The target is FabZ, the β-hydroxyacyl-(acyl-carrier-protein) dehydratase of bacterial fatty acid synthesis.

Target sequence: MQLEYFQMVDRITDLDVGKRTITVESQVPETSTVFEGHFPGYPLMPGVLLTETMAQTSGWLLIALLKFERMPFLASVKEAKMRDFVKPGELLTINASLVHDGSGFAVTDANVRIGGKLKCNATLTFRHTPFPHPDLRVHMEAMAKRIGFPEQAIAHD

The site is largely helical. One helical stretch supplies E52, Q56, G59, W60 and I63, and another runs from D135 to R146. Beside them lie the strand residues M71 to L74 and an N-terminal loop carrying Q2, Y5, F6 and Q7. The binder is a 121-residue nanobody, numbered sequentially along its chain rather than by an antibody scheme.

Starting nanobody: EVQLVESGGGLVQPGGSLRLSCAASGRTFRNYDMGWFRQAPGKGRELVASISVGRGSTYYPDSVEGRFTISRDNAKRMVYLQMNSLRAEDTAVYYCAALVQLPFFGFSLYWGQGTQVTVSS

A model of the two together, with the target as the first chain:
């Protein structure tokens, strides 16, 4: 993860288009300027960055279900619950599942776990839009392949 | 904001080689996914190489795989494209691009001005 630059997803470990689920692994860095401010002497992942991690994980699921034809962007977050602290150096498992879709919107449930223990969860709503540029789609497809996105989920037909 | 400046374009014979350079300023380029695109006259831009942030994995389309190599030097804030076994169909303006990830599953692209590569027999 690169916290200062909102790069929250390191690797897709599972993507199931049939079950409409995704699993991501992301390594919390040992050091970050974020931890210098949050909090001195007691470094913790900010809740907003954990929410962003769940949002990006959900976004990768949704763009796969949309076959890269449209781009999801976060419209709202509901019932975000920070249940336990997340510390530097911890390995996160992030799960997201599609709850509902229709009328250009999708709703996901997402959670963050460490060693099976629930750390936080939220319900997220996304709006689907056209890509602003076809070059963005191509670059995002390349990024997806590098983070472990299955080739079948990127297919264009 | 990211500023990108390409260099190293020129005229080369088929089968020849060129090395393109892209200088990034502003943020460190280790925090961006980087790519090289090309645009031939009358055609759209096409991705020819991409490299992830940090030590970054790479991606190449079939048209250039095995001939083109993308690399980065984080200390110099440079991205390179080594082009070997050049063909007439590689003639294009080559653009360096940075993909910047934004909150809420947002993204921005930044482009260089481009550098001309001409492969003529």
């Amino acid at each position: 993860m690169q916290l200062e630059y909102f790069q929250m997803v390191d690797r897709i470990t599972d993507l199931d288009v049939g079950k409409r689920t995704i699993t991501v692994e992301s390594q919390v860095p040992e050091t970050s300027t974020v931890f210098e401010g949050h909090f001195p002497g007691y470094p913790l992942m900010p809740g907003v960055l954990l929410t962003e991690t769940m949002a990006q994980t959900s976004g990768w699921l949704l763009i796969a279900l949309l076959k890269f034809e449209r781009m999801p962007f976060l419209a709202s977050v509901k019932e975000a619950k920070m249940r336990d602290f997340v510390k530097p150096g911890e390995l996160l498992t992030i799960n997201a599942s599609l709850v509902h879709d229709g009328s250009g919107f999708a709703v996901t449930d997402a959670n963050v776990r460490i060693g099976g223990k629930l750390k936080c969860n939220a319900t997220l709503t996304f709006r689907h839009t056209p890509f602003p540029h076809p070059d963005l789609r191509v670059h995002m497809e390349a990024m997806a392949k590098r983070i472990g996105f299955p080739e079948q989920a990127i297919a264009h037909d | 904001e990211v500023q990108l400046v390409e260099s190293g374009g020129g005229l080369v014979q088929p089968g020849g080689s060129l090395r393109l350079s892209c200088a990034a300023s502003g943020r460190t380029f280790r925090n961006y996914d980087m790519g090289w695109f090309r645009q031939a006259p009358g055609k759209g831009r096409e991705l020819v190489a991409s490299i992830s942030v940090g030590r970054g994995s790479t991606y190449y389309p079939d048209s250039v795989e095995g001939r083109f190599t993308i690399s980065r030097d984080n200390a110099k804030r440079m991205v390179y494209l080594q082009m070997n076994s050049l063909r007439a169909e590689d003639t294009a303006v080559y653009y360096c691009a940075a993909l910047v990830q934004l909150p809420f599953f947002g993204f921005s692209l930044y482009w260089g001005q481009g550098t001309q590569v001409t492969v003529s027999s």

Every structure and every verdict on binding here comes from computation, not from experiment. Each step alters the parent, meaning the best design so far, and is judged against it.

The first step is F104→G in the nanobody's CDR3. The phenylalanine rests against target L74, while its backbone hydrogen-bonds to E52 and to the backbone of L74. The change is predicted to strengthen binding, and the variant becomes the parent. Glycine gives up the side-chain packing but keeps both hydrogen bonds. The useful part of this position therefore seems to be its main chain, which may settle against the target strand more easily without a ring attached.

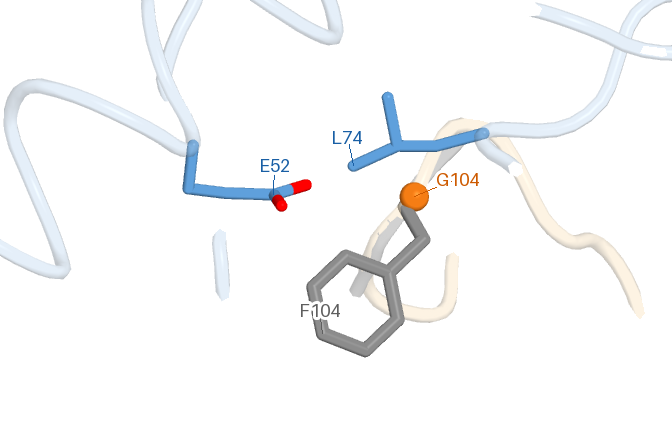
F104→G beside target E52 and L74, with the old side chain in gray, the new one in orange and target residues in blue. Each close-up shows one of several predicted models, with close polar atoms joined by dashes; some don't hold up in repeat predictions, and the text doesn't count them.

Next comes V53→G/S57→T/L109→R. In CDR2, V53 lies against target Q7 and S57 only grazes R146; in CDR3, L109 contacts D135 and L136. This variant is predicted to bind more tightly, so all three changes are kept. R109 forms a salt bridge with D135 and lies along H133, L136 and H139, while G53 and T57 make only glancing contacts. Elsewhere, binder N31 gains a hydrogen bond to Y5. Arginine suits its spot, offering a long aliphatic stem for packing and a positive tip for the aspartate. That is a plausible source of the gain, though the three changes are not tested separately.

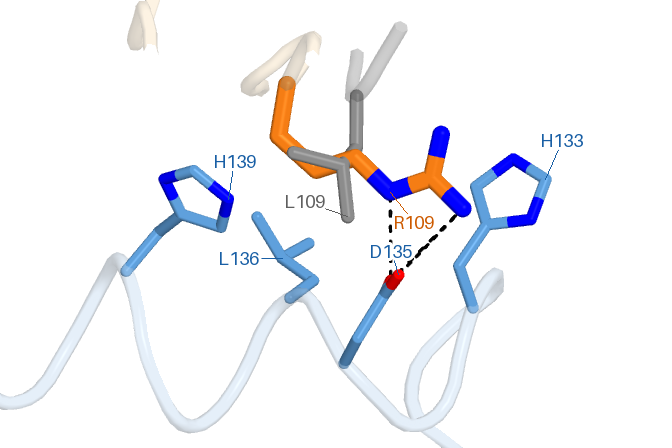
L109→R with target H133, D135, L136 and H139.

D33→E lengthens a CDR1 side chain that forms a salt bridge with target R146. Binding is predicted to weaken sharply, and D33 stays. The glutamate keeps the bridge and adds packing against M143 and R146, but binder F105 and F107 both lose touch with M71. Perhaps the extra methylene shifts the nanobody enough to unseat CDR3. Preserving a charge does not guarantee preserving the fit.

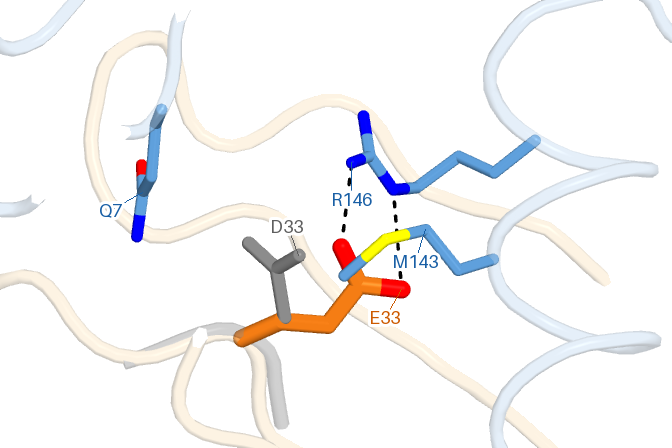
D33→E with target Q7, M143 and R146.

In T28→S/G54→R, the CDR1 threonine sits against target Y5 and the CDR2 glycine just brushes Q2. The pair is predicted to bind more weakly and is dropped. S28 still meets Y5, and R54 packs and hydrogen-bonds with Q2. Other contacts come and go, with binder F105 again losing M71. The new bond evidently does not offset the cost, but this step alone cannot say which change is responsible.

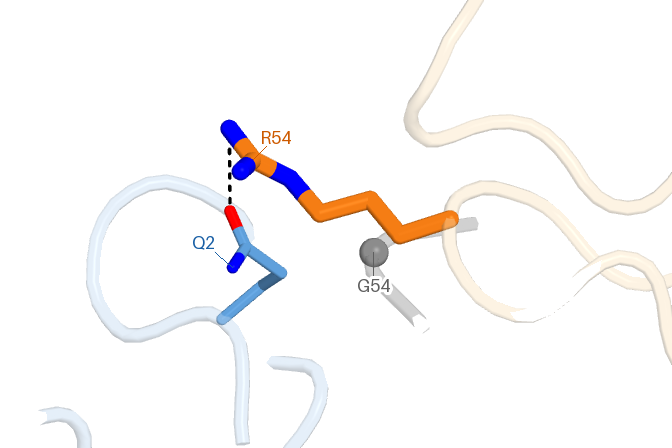
G54→R with target Q2.

F105→I replaces a CDR3 ring that nestles among target Q56, G59, W60, I63, M71, P72 and M140. The prediction is for much weaker binding, and the phenylalanine is retained. The variant cannot be placed on the target with confidence, so there are no new contacts to read. Isoleucine is hydrophobic too, but it is shorter and β-branched, and probably cannot fill a pocket that accommodates a flat ring.

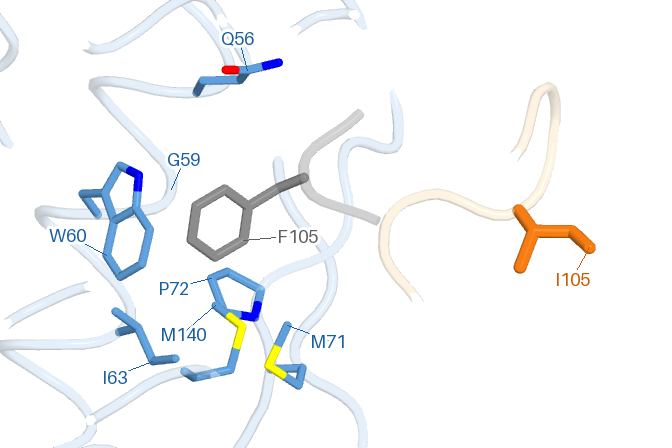
F105→I, laid onto the parent's pose, among target Q56, G59, W60, I63, M71, P72 and M140.

The following step is Y32→L/S108→T. Y32 in CDR1 has only a faint contact with target Q7, and S108 in CDR3 has no consistent contact. Together the changes are predicted to strengthen binding, giving a new parent. Neither new residue steadily touches the target. Framework F37 regains a contact with H139, and binder Y59 loses a hydrogen bond to E151. These contacts do not explain the gain, which may come indirectly through the shape of the loops.

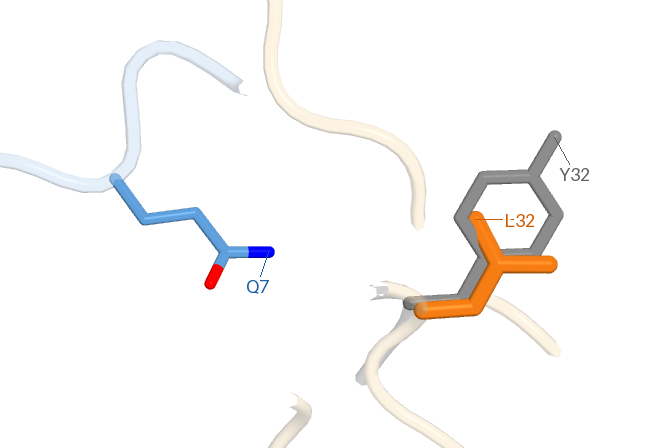
Y32→L near target Q7.

R30→S/G54→R removes one arginine from CDR1 and adds another to CDR2, at two positions that both skim target Q2. This variant is predicted to bind far more weakly and is set aside. S30 has no lasting contact, and R54 leans on Q2. Binder S50 and Y59 gain hydrogen bonds, but F107 loses L136 and W111 loses V138 and H139. That pattern suggests a looser hold on the target's D135–R146 stretch.

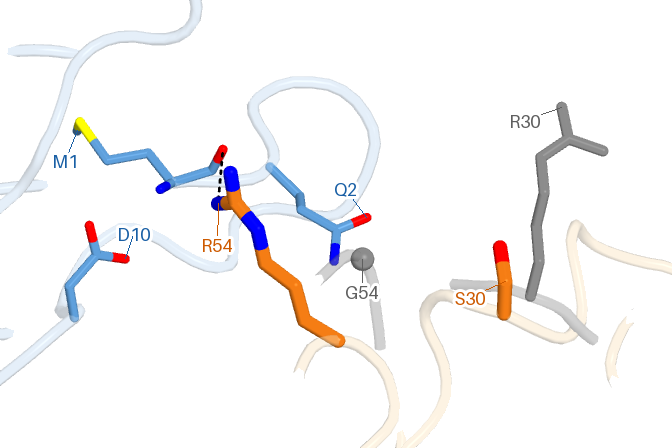
G54→R and R30→S with target M1, Q2 and D10.

R30→S is then tried alone, taking away the arginine that grazes Q2. Predicted binding is essentially unchanged, and the parent keeps R30. The serine makes no steady contact, so this position appears to contribute little. Suspicion for the previous loss falls on G54→R.

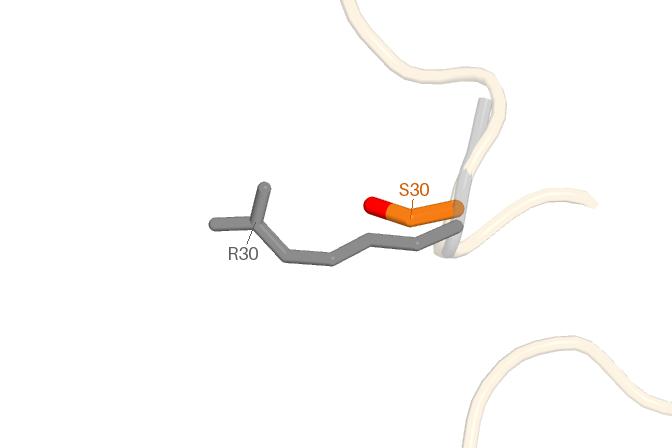
R30→S, with no target residue close enough to be drawn.

D33→E/G54→R/Q101→A involves the salt bridge to target R146, the glycine near Q2, and a CDR3 glutamine that packs against F6 and hydrogen-bonds to Q56. The combination is predicted to weaken binding greatly and is discarded. No reliable pose emerges. Alanine cannot make the glutamine's hydrogen bond, but with two already suspect changes alongside it, its share of the loss is unclear.

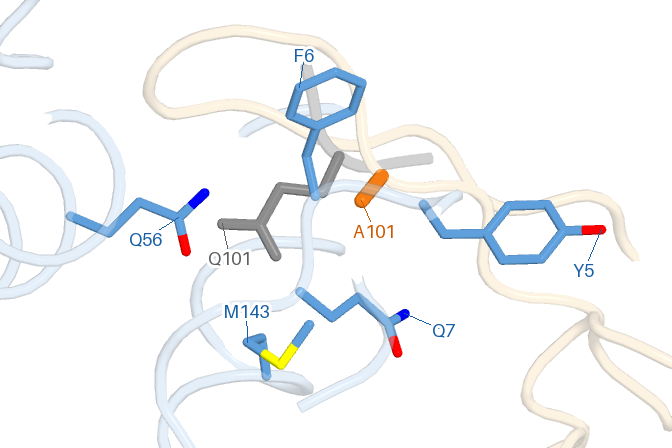
Q101→A with target Y5, F6, Q7, Q56 and M143.

R30→S/G54→R/Q101→A alters the two residues that skim Q2, along with the glutamine that meets F6 and Q56. Much weaker binding is predicted, and the parent stands. The model again finds no convincing placement. R30→S/G54→R still had one, so losing the glutamine seems to unsettle that complex further.

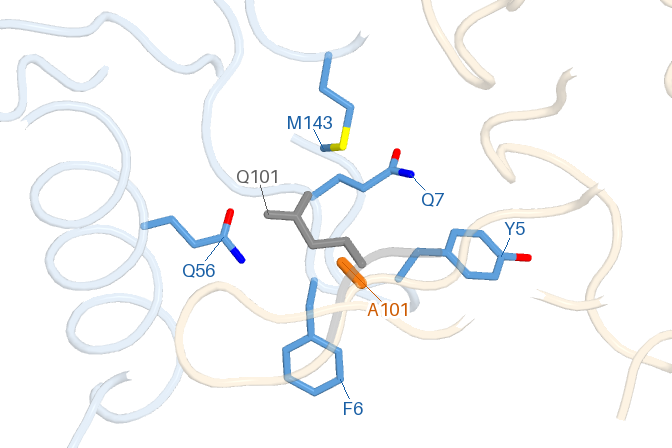
Q101→A shown against target Y5, F6, Q7, Q56 and M143.

In R30→S/D33→E/G54→R, the same two residues near Q2 change together with the aspartate paired with R146. This design is predicted to bind much more weakly and is not kept. It does have a defined pose: E33 bridges to R146, R54 rests on Q2 and S30 has no steady partner, while binder S52 loses its contact with R146. So small a shift hardly accounts for the size of the loss, although the result agrees with earlier steps containing E33 or R54.

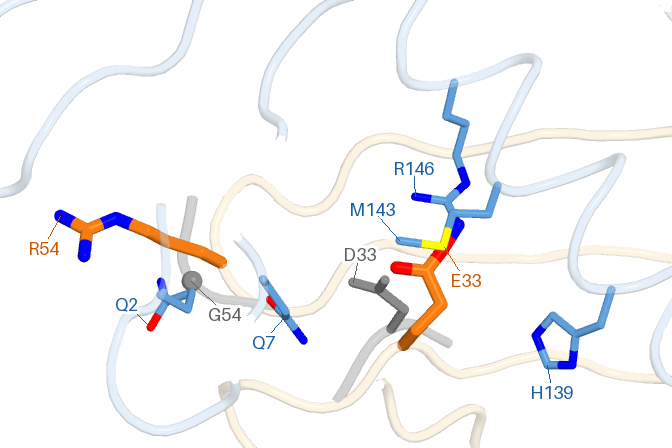
D33→E and G54→R with target Q2, Q7, H139, M143 and R146.

G54→R by itself tests the glycine that lightly touches Q2. It is predicted to weaken binding severely, so G54 remains. Here the arginine forms a salt bridge with target D10, and framework W111 loses its contact with V138. This change alone is thus enough for a large predicted loss, despite an attractive charge pair. Glycine allows backbone angles that other residues resist, and CDR2 may need that freedom, or there may be too little room for a long side chain.

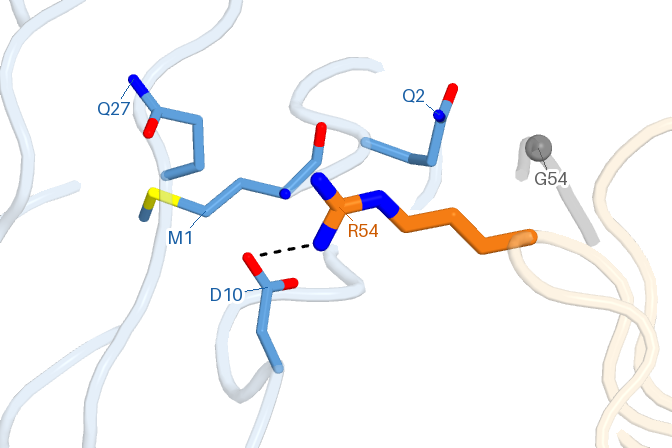
G54→R with target M1, Q2, D10 and Q27.

R55→N/A98→S/F105→Y changes a CDR2 arginine lying against target Q27, an alanine at the edge of H139, and the ring in the pocket around W60 and M71. Predicted binding falls steeply, and none of the changes is adopted. The complex can no longer be modelled with confidence. Tyrosine would push a hydroxyl into a largely nonpolar pocket, which would fit the sensitivity seen with F105→I, but the other two changes may contribute.

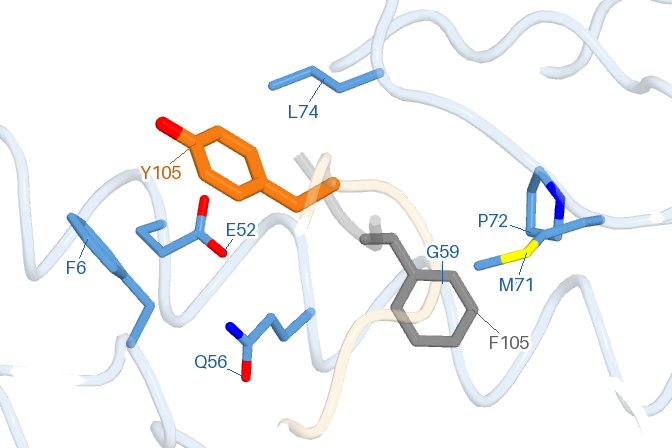
F105→Y with target F6, E52, Q56, G59, M71, P72 and L74.

With T28→A/G53→Y/P103→F, the old residues are a threonine now only grazing target Y5, a glycine close to Q2 and Q7, and a CDR3 proline packed against F6. The variant is predicted to bind far more weakly and is left behind. Its position on the target is uncertain. Two large rings may crowd the target's N-terminal loop, and losing proline may loosen the backbone next to G104, but these effects cannot be separated.

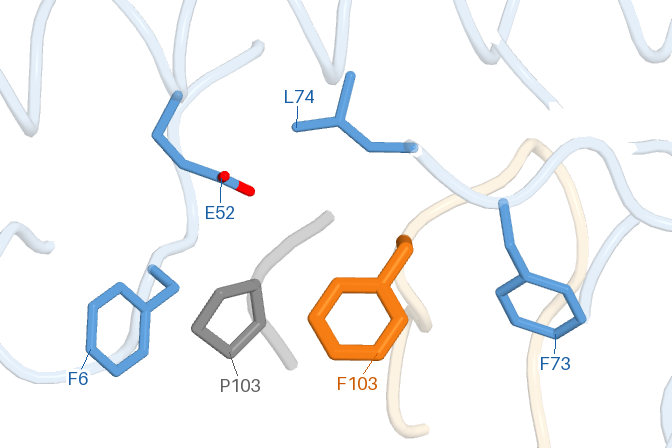
P103→F, laid onto the parent's pose, with target F6, E52, F73 and L74.

G54→R/Q101→A pairs the change beside Q2 with removal of the glutamine that contacts F6 and Q56. It is predicted to weaken binding heavily, leaving the parent in place. There is no trustworthy pose, whereas G54→R alone had one. This again suggests that Q101 helps locate CDR3, though Q101→A is never tested without R54.

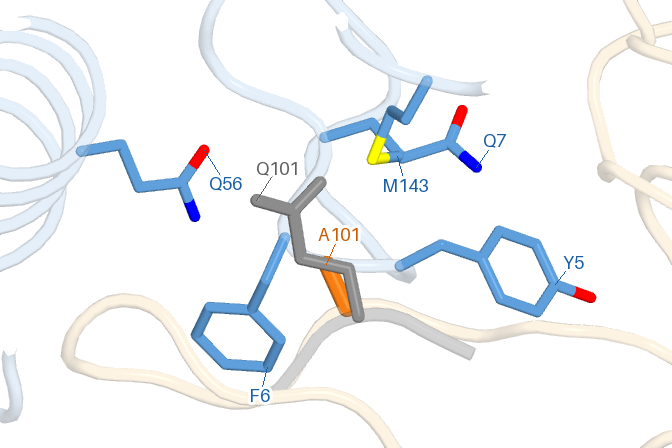
Q101→A among target Y5, F6, Q7, Q56 and M143.

The best design overall carries Y32→L/V53→G/S57→T/F104→G/S108→T/L109→R. It has a confidently modelled interface and is predicted to bind much more tightly than the starting nanobody.

Final nanobody: EVQLVESGGGLVQPGGSLRLSCAASGRTFRNLDMGWFRQAPGKGRELVASISGGRGTTYYPDSVEGRFTISRDNAKRMVYLQMNSLRAEDTAVYYCAALVQLPGFGFTRYWGQGTQVTVSS

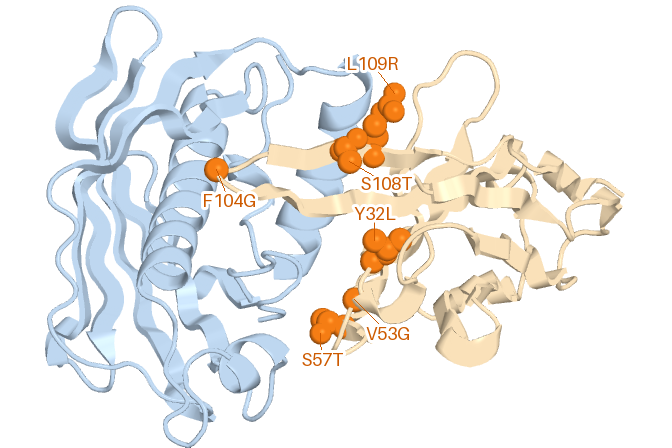
The whole final complex, with the target in pale blue, the binder in pale orange and side chains that differ from the start as orange spheres.

Against this FabZ site, the predictions favor an interface centered on CDR3. They favor phenylalanine at binder position 105, in the pocket lined by target W60, I63, M71 and M140, and glycine at 104, whose backbone bonds to E52 and L74. Nearby, P103 and Q101 cover F6, and the glutamine's bond to Q56 appears worth keeping.

Along the target's D135–R146 stretch, the favored design places hydrophobic binder residues, including F37, L99, F107 and W111, between two charge pairs. One is the short D33 facing R146. The other is R109 facing D135, supported only as part of a group of changes. N31 supplies hydrogen bonds to the target's N-terminal loop, position 54 is best left as glycine, and position 30 accepts either arginine or serine.

The predictions argue against glutamate at 33, arginine at 54 and isoleucine at 105 and, less directly, against alanine at 101, tyrosine at 105 and large rings at 53 and 103. They also caution against trusting a new salt bridge or hydrogen bond that comes at the expense of existing packing.